# A nanobody against the methyltransferase RsmD

A binder at this site faced a mixed surface: greasy side chains, exposed backbone groups and a charged lysine lay close together. Covering the greasy parts releases water, but any polar group buried along the way needs a new hydrogen-bond partner. The target was RsmD, the 16S rRNA (guanine(966)-N(2))-methyltransferase of Buchnera aphidicola.

Target sequence: MKKKSYKKKRIRIIGGFLKKKLLQVKETLNNRPTTNKKRETLFEWLRDSIKNSNCLDCFAGTGALGIEAISRGANKVLLLENNKMIISYIYKNIFNIPNISAIKIDALKWLKKKGIPYDIIFLDPPFKSNLLQKAISLLEKNNWIKPSSIVYIEKSKKYNLVNIPKSWILKKNTKNKNNEYFLYIKKKI

Starting nanobody: EVQLVESGGGLVQPGGSLRLSCAASGVTSSNYKMGWFRQAPGKGREFVATHWNYDGDGRTNYADSVKGRFTISRDNAGNSVYLQMNSLRAEDTAVYYCLFEEFTPSGGRPFDQYWGQGTQVTVSS

The predicted pose of the binder on its target:
Amino acid sequence: MKKKSYKKKRIRIIGGFLKKKLLQVKETLNNRPTTNKKRETLFEWLRDSIKNSNCLDCFAGTGALGIEAISRGANKVLLLENNKMIISYIYKNIFNIPNISAIKIDALKWLKKKGIPYDIIFLDPPFKSNLLQKAISLLEKNNWIKPSSIVYIEKSKKYNLVNIPKSWILKKNTKNKNNEYFLYIKKKI
Amino acid sequence: EVQLVESGGGLVQPGGSLRLSCAASGVTSSNYKMGWFRQAPGKGREFVATHWNYDGDGRTNYADSVKGRFTISRDNAGNSVYLQMNSLRAEDTAVYYCLFEEFTPSGGRPFDQYWGQGTQVTVSS
């Protein structure tokens, strides 16, 4: 329509049993959808690890990473999102999918709890960079990861990562104009 | 340990009604998803209805094929969930499964998921 002619950004699940599912998204300044190409790259990196994995999406936003994970055969996926409006859209996208759940909570408050290890963790915080460093520290401290756990990190090039645990081995990375993307694996025993 | 016991299935004529029950025991969390899925012969398991409760923000959803005919509810104690099925059709014939998921960071898993064993619903003249 002329009065609402702006195209909505469409997020489509790329692979797995939910392939072609269109996600309902709330357009806000703080809810930026992941591009399809970025998700394709990440899940190619994870192709040998995603099946039967337990995944945590700490800063879920649209839920695109976690929903792609369950579609590609993850065992269980938990999405954390603090924003009331954004999480209501997550619920609309996952209500009919078993093995994926969402909690309205501040990710740092959740990670301060005594954890149970996950196989794969996604860290894609909003542009306030101190959240990333705090989340990394809490993951290591509070039993949210184990040997061979995979941690995906997305960050703006504006901000440096200074305290990556020595036990986290960098396996993959790439960058574009504004952002850097990392895949770490916690050292095996 | 959470256990789910389904009941209320049976044979019914088209246009009839049934009420399915799912009794949950051992539930410890106030943050949960409950629901019903069904599986017809030769088909995959399909979504019927869910009720979510997280931090007082409860939501109910239905598959398009059952909206207006089926109602999910729970008792006030929160230990049982029901599916009232009205205006039943032949295509509603399936095994109906209760789903329960609760969110705890402890307990051996990221969150716990439980399925009932199923109850048969047959709609036939």

All structures here were modeled, so every effect on binding should be read as a prediction rather than a measurement. Numbering runs sequentially along each chain, not by an antibody scheme. Mutations always refer to the binder, and each trial was compared with the parent, the best design up to that point.

At the start, the binder's framework and CDR2 covered the target's Y91–P98 stretch, while CDR3 lay across the strands bearing target K76 and S101.

## The strands and the neighboring loop

Trial 1 combined E101D and P110L in CDR3 and scored level with the parent. Binder E101 had hydrogen-bonded to target S101 and the N99 backbone, whereas the shorter aspartate held no lasting contact. Leucine kept the proline's contacts with target N54 and Y118 and added K76. A loss and a gain may have canceled, and neither mutation was kept.

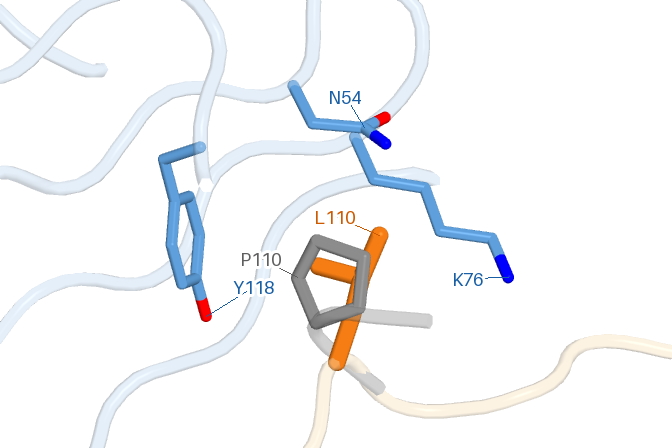
P110L near target N54, K76 and Y118, with the old side chain gray, the new one orange and target residues blue. Each close-up shows one of several predicted models, with close polar atoms joined by dashes; only those that persist from model to model count as bonds in the text.

In trial 2, Y54I in CDR2 and F111W in CDR3 left the prediction essentially unchanged. Isoleucine gave up the tyrosine's contacts with target I103 and K104, including a backbone hydrogen bond. Tryptophan retained the phenylalanine's contacts with target K76 and N99–S101 and extended to V77 and L78. A larger ring apparently fitted, but the parent stayed.

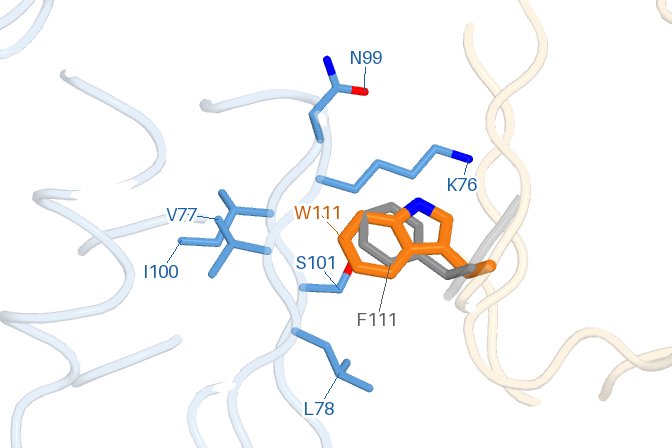
F111W beside target K76–L78 and N99–S101.

Trial 3 paired K33R in CDR1 with E101Q, and the design was predicted to bind far more tightly. The lysine had hydrogen-bonded to the backbone of target I97 and I100; arginine reached I94 and F95 as well. Glutamine kept the bond to target S101 and switched its backbone partner from N99 to I100. Arginine's broad guanidinium and glutamine's amide both donate hydrogen bonds, which probably suited the exposed carbonyls, though their shares of the gain could not be separated. Both were carried forward.

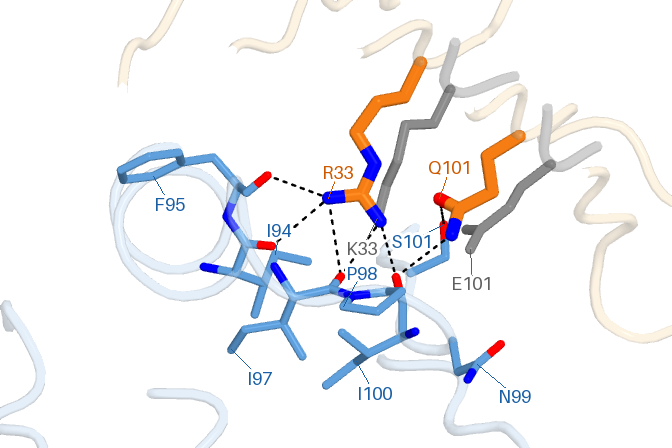
K33R and E101Q with target I94, F95 and I97–S101.

## CDR3 across the strands

With G108I and F111Q, trial 4 came out far behind in the prediction. Binder G108 had only grazed target I116, while F111 had lain across the strands. The mutant could not be placed reliably on the target, so its contacts offered no explanation. Losing either the ring or glycine's flexibility could have mattered, and the pair was dropped.

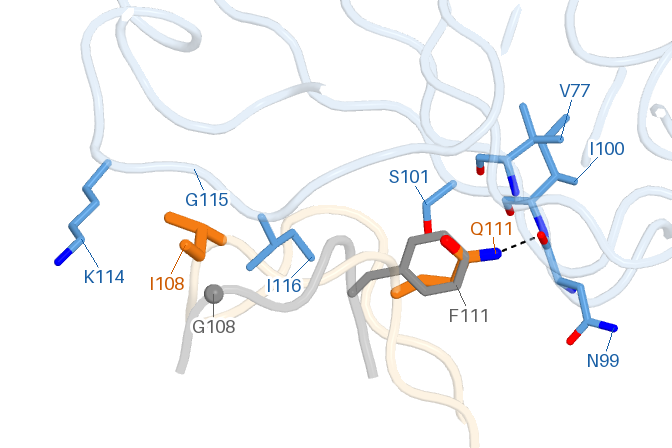
F111Q and G108I with target V77, N99–S101 and K114–I116.

Trial 5, F103V in CDR3, strengthened the modelled interaction. In the parent, the phenylalanine had rested against target S101; valine met target I103 instead. A compact, branched side chain may have sat more comfortably beside that isoleucine. This design became the parent.

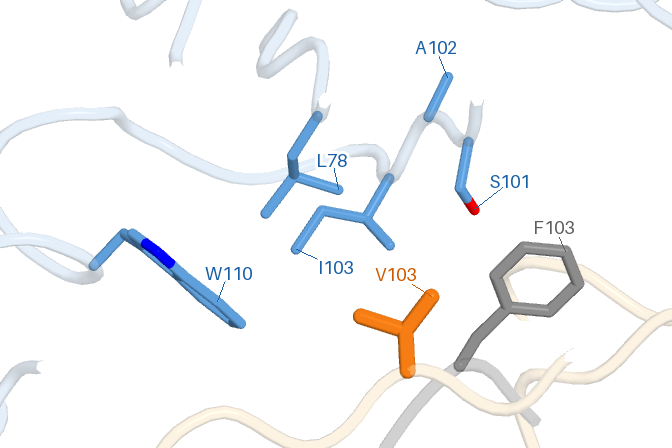
F103V near target L78, S101–I103 and W110.

F111L, alone in trial 6, was expected to hurt badly. Leucine preserved the backbone hydrogen bond to target K76 but no longer reached V77 or L78, and binder Q101 lost its bond to the target I100 backbone. Being hydrophobic was apparently not enough, and the breadth of a ring seemed to matter. F111 stayed.

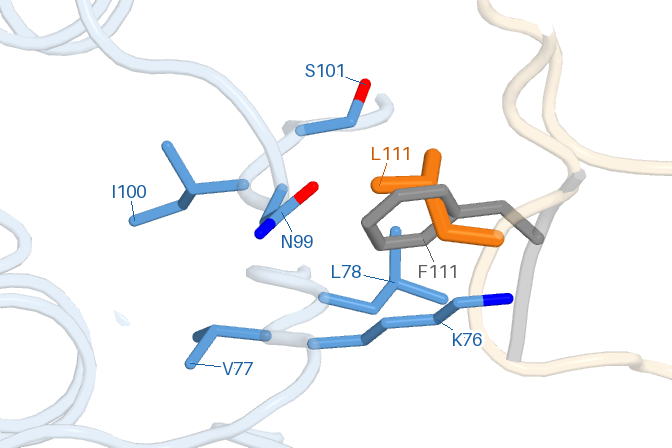
F111L against target K76–L78 and N99–S101.

Trial 7 introduced T104G and F111Y in CDR3 and scored below the parent. Glycine lost the threonine's light touch on target W110. Tyrosine kept the phenylalanine's contacts and added hydrogen bonds to the backbone of target V77, N99 and I100. Burying a hydroxyl may have cost more than those bonds returned, or glycine may have loosened the loop. Neither was retained.

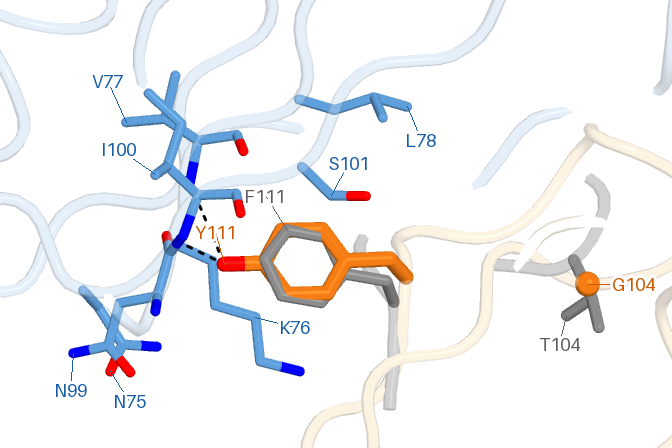
F111Y and T104G with target N75–L78 and N99–S101.

## The P98–N99 loop and the flanks of CDR3

Trial 8, W52Y in CDR2 with Q113L in CDR3, came out ahead in the prediction. Binder W52 had covered target Y91 and F95, whereas tyrosine only brushed F95. Leucine traded the glutamine's hydrogen bonds with target N99 for nonpolar contact with P98 and N99. Binder Q101, V103 and P105 gained contacts with target N99, S101 and L78, respectively, although R33 lost its bonds to I94 and I100. CDR3 may have settled more closely, but neither mutation could take sole credit. Both entered the parent.

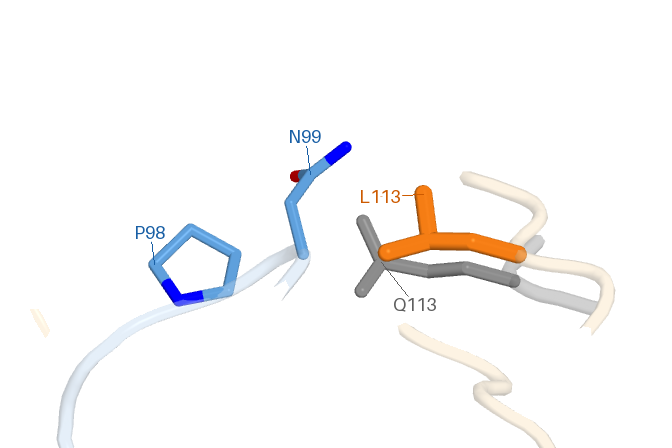
Q113L beside target P98 and N99.

Trial 9 brought F111G together with L113V, and the modelled interaction got much weaker. Glycine left only a faint contact with target K76 where the ring had spanned the strands. Valine touched target N99 but missed P98, and binder P105 came away from target L78 and W110. Removing the ring was the likelier cause, given trial 6. The parent was unchanged.

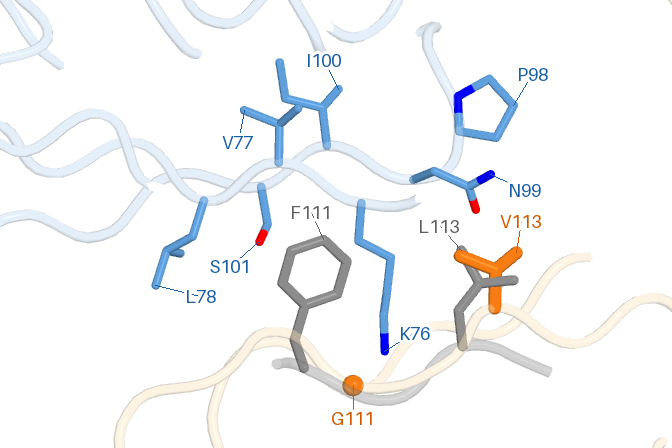
F111G and L113V with target K76–L78 and P98–S101.

R109F in CDR3, tested in trial 10, scored far below the parent and was discarded. The arginine had scarcely met target I116, while phenylalanine lay against N54, K76 and Y118. However, binder Q101, V103 and P105 lost the contacts gained in trial 8, even as R33 added backbone bonds. The new ring may have found its place by pulling CDR3 out of position.

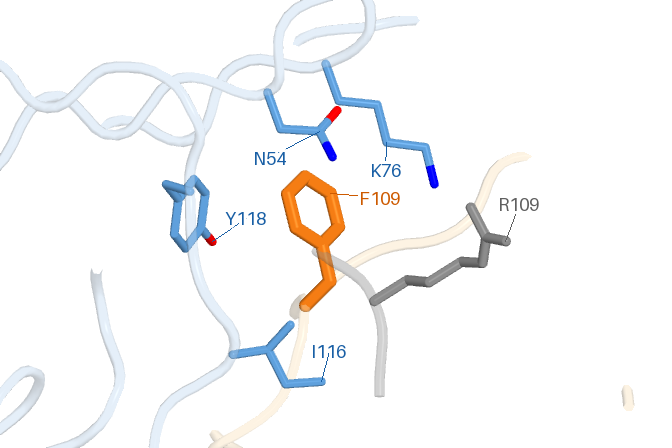
R109F near target N54, K76, I116 and Y118.

Trial 11 tested L113V alone and made no real difference to the prediction, so leucine stayed. Valine again kept target N99 and lost P98, suggesting that a smaller hydrophobic side chain sufficed. This also pointed to F111G as the source of the loss in trial 9.

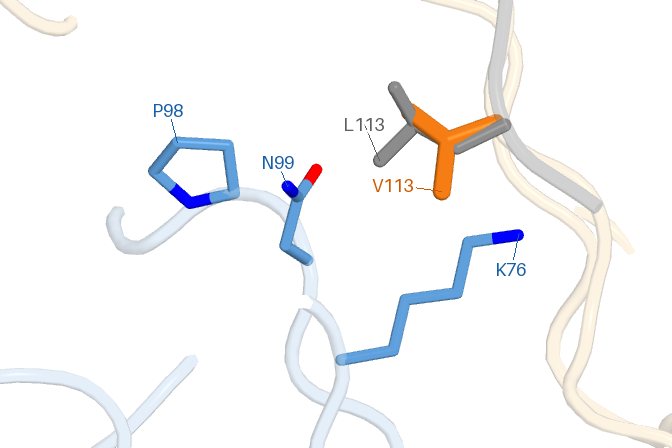
L113V with target K76, P98 and N99.

In trial 12, Q101Y was predicted to bind far more weakly. Glutamine had bonded to the backbone of target N99 and I100; tyrosine kept only the I100 bond and leaned on S101. Binder V103 lost its backbone bond to target S101, and P105 left L78 and W110. The bulky ring probably displaced the loop, despite a new salt bridge from binder D112 to target K76. Q101 was retained.

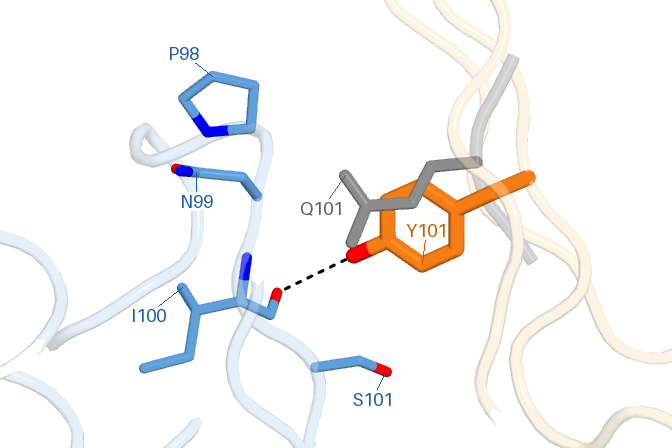
Q101Y beside target P98–S101.

Trial 13 joined F111L to L113Q and fell far behind the parent in the prediction. Leucine kept the backbone bond to target K76, but of the ring's nonpolar contacts only L78 and S101 remained. Glutamine gained a bond to the target N99 backbone and lost P98. F111L alone had done similar damage, so the glutamine's share was unclear. Both were set aside.

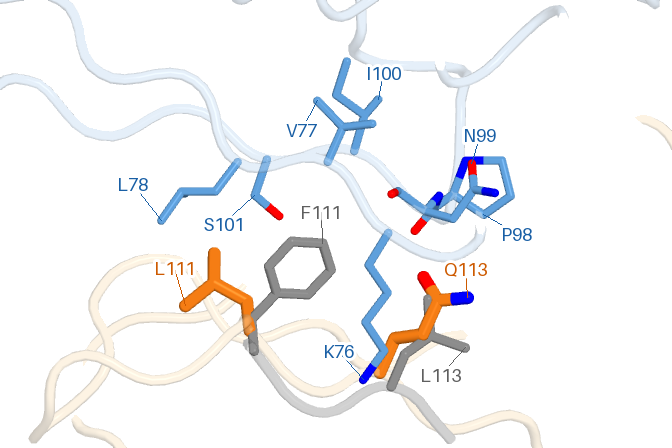
F111L and L113Q with target K76–L78 and P98–S101.

Trial 14, L113S, was expected to hurt and was not kept. Serine hydrogen-bonded to target N99 but gave up the leucine's packing against P98 and N99. Since valine had been tolerated without reaching P98, the loss probably reflected too little nonpolar surface against this loop as a whole.

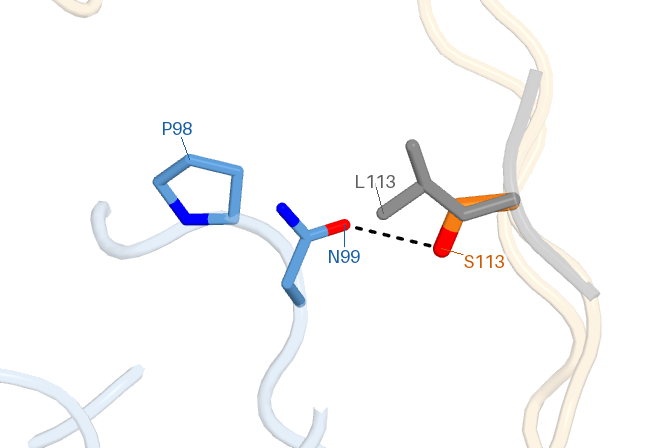
L113S next to target P98 and N99.

## Around the target's K76 and I116

P110D weakened the modelled interaction in trial 15. Proline had nestled against target N54, I116 and Y118. Aspartate still touched I116, formed a salt bridge with K76 and hydrogen-bonded to Y118. Stripping water from a carboxylate is costly, and these bonds may not have repaid it. Proline's rigidity seemed a less likely explanation, since leucine had been tolerated in the paired trial 1. P110 remained.

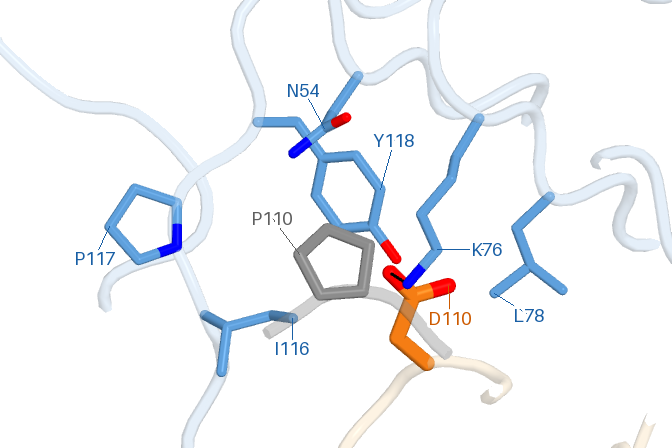
P110D among target N54, K76, L78 and I116–Y118.

Trial 16, D112E in CDR3, scored about the same as the parent, which stayed in place. Both acids made only glancing contact with target K76, so the extra length brought no evident benefit.

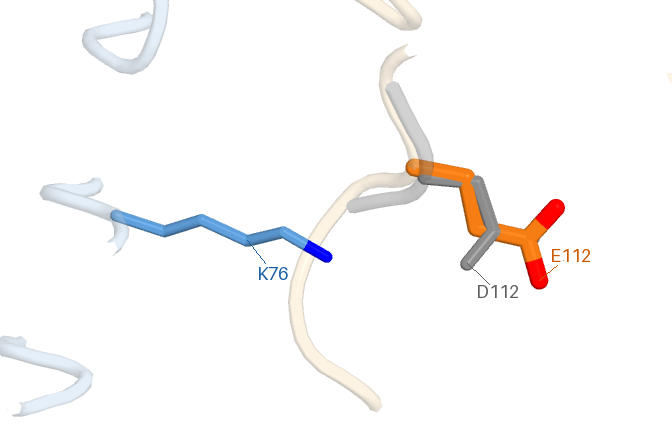
D112E near target K76.

Trial 17 combined Q101N with G108N and was predicted to bind much more weakly. The shorter amide at binder position 101 bonded to target S101 and the P98 backbone in place of the N99 and I100 backbone. Binder N108 skimmed target K114, where glycine had skimmed I116. Binder V103 lost its bond to target S101, and both P105 and F111 left L78. Either mutation could have shifted the loop, and neither was adopted.

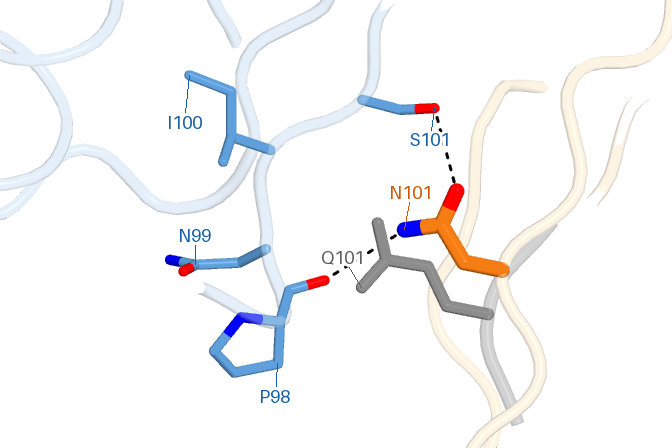
Q101N beside target P98–S101.

## What the target wants from a binder

The best design was the one from trial 8, carrying K33R, W52Y, E101Q, F103V and Q113L. It scored far above the starting nanobody, with a confidently modelled interface.

Final sequence: EVQLVESGGGLVQPGGSLRLSCAASGVTSSNYRMGWFRQAPGKGREFVATHYNYDGDGRTNYADSVKGRFTISRDNAGNSVYLQMNSLRAEDTAVYYCLFQEVTPSGGRPFDLYWGQGTQVTVSS

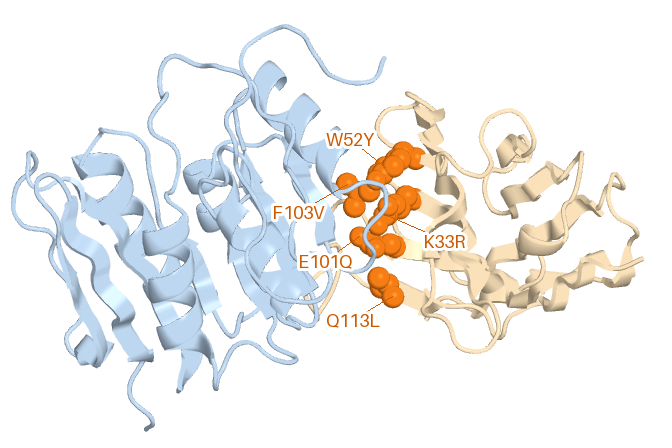
The whole final complex, with the target pale blue, the binder pale orange and side chains that differ from the start as orange spheres.

The predictions favored a broad aromatic ring at binder position 111, lying between target K76–L78 and N99–S101. Phenylalanine served well, and tryptophan appeared tolerated in a paired trial. They also favored arginine at 33 together with glutamine at 101, offering hydrogen bonds to the target backbone from F95 to I100. Compact nonpolar side chains suited the surrounding binder positions: valine at 103, proline at 110, and leucine or valine at 113. Binder P105 on target L78 and W110, and framework F37, F47 and W115 on target F95–P98, completed the main contacts but were never varied.

The predictions argued against leucine or glycine at binder position 111, bulky rings at 101 or 109, aspartate at 110 and serine at 113. New hydrogen bonds and salt bridges often appeared in designs that scored lower, so an added contact was best judged by what it displaced and whether the rest of CDR3 stayed seated on the strands.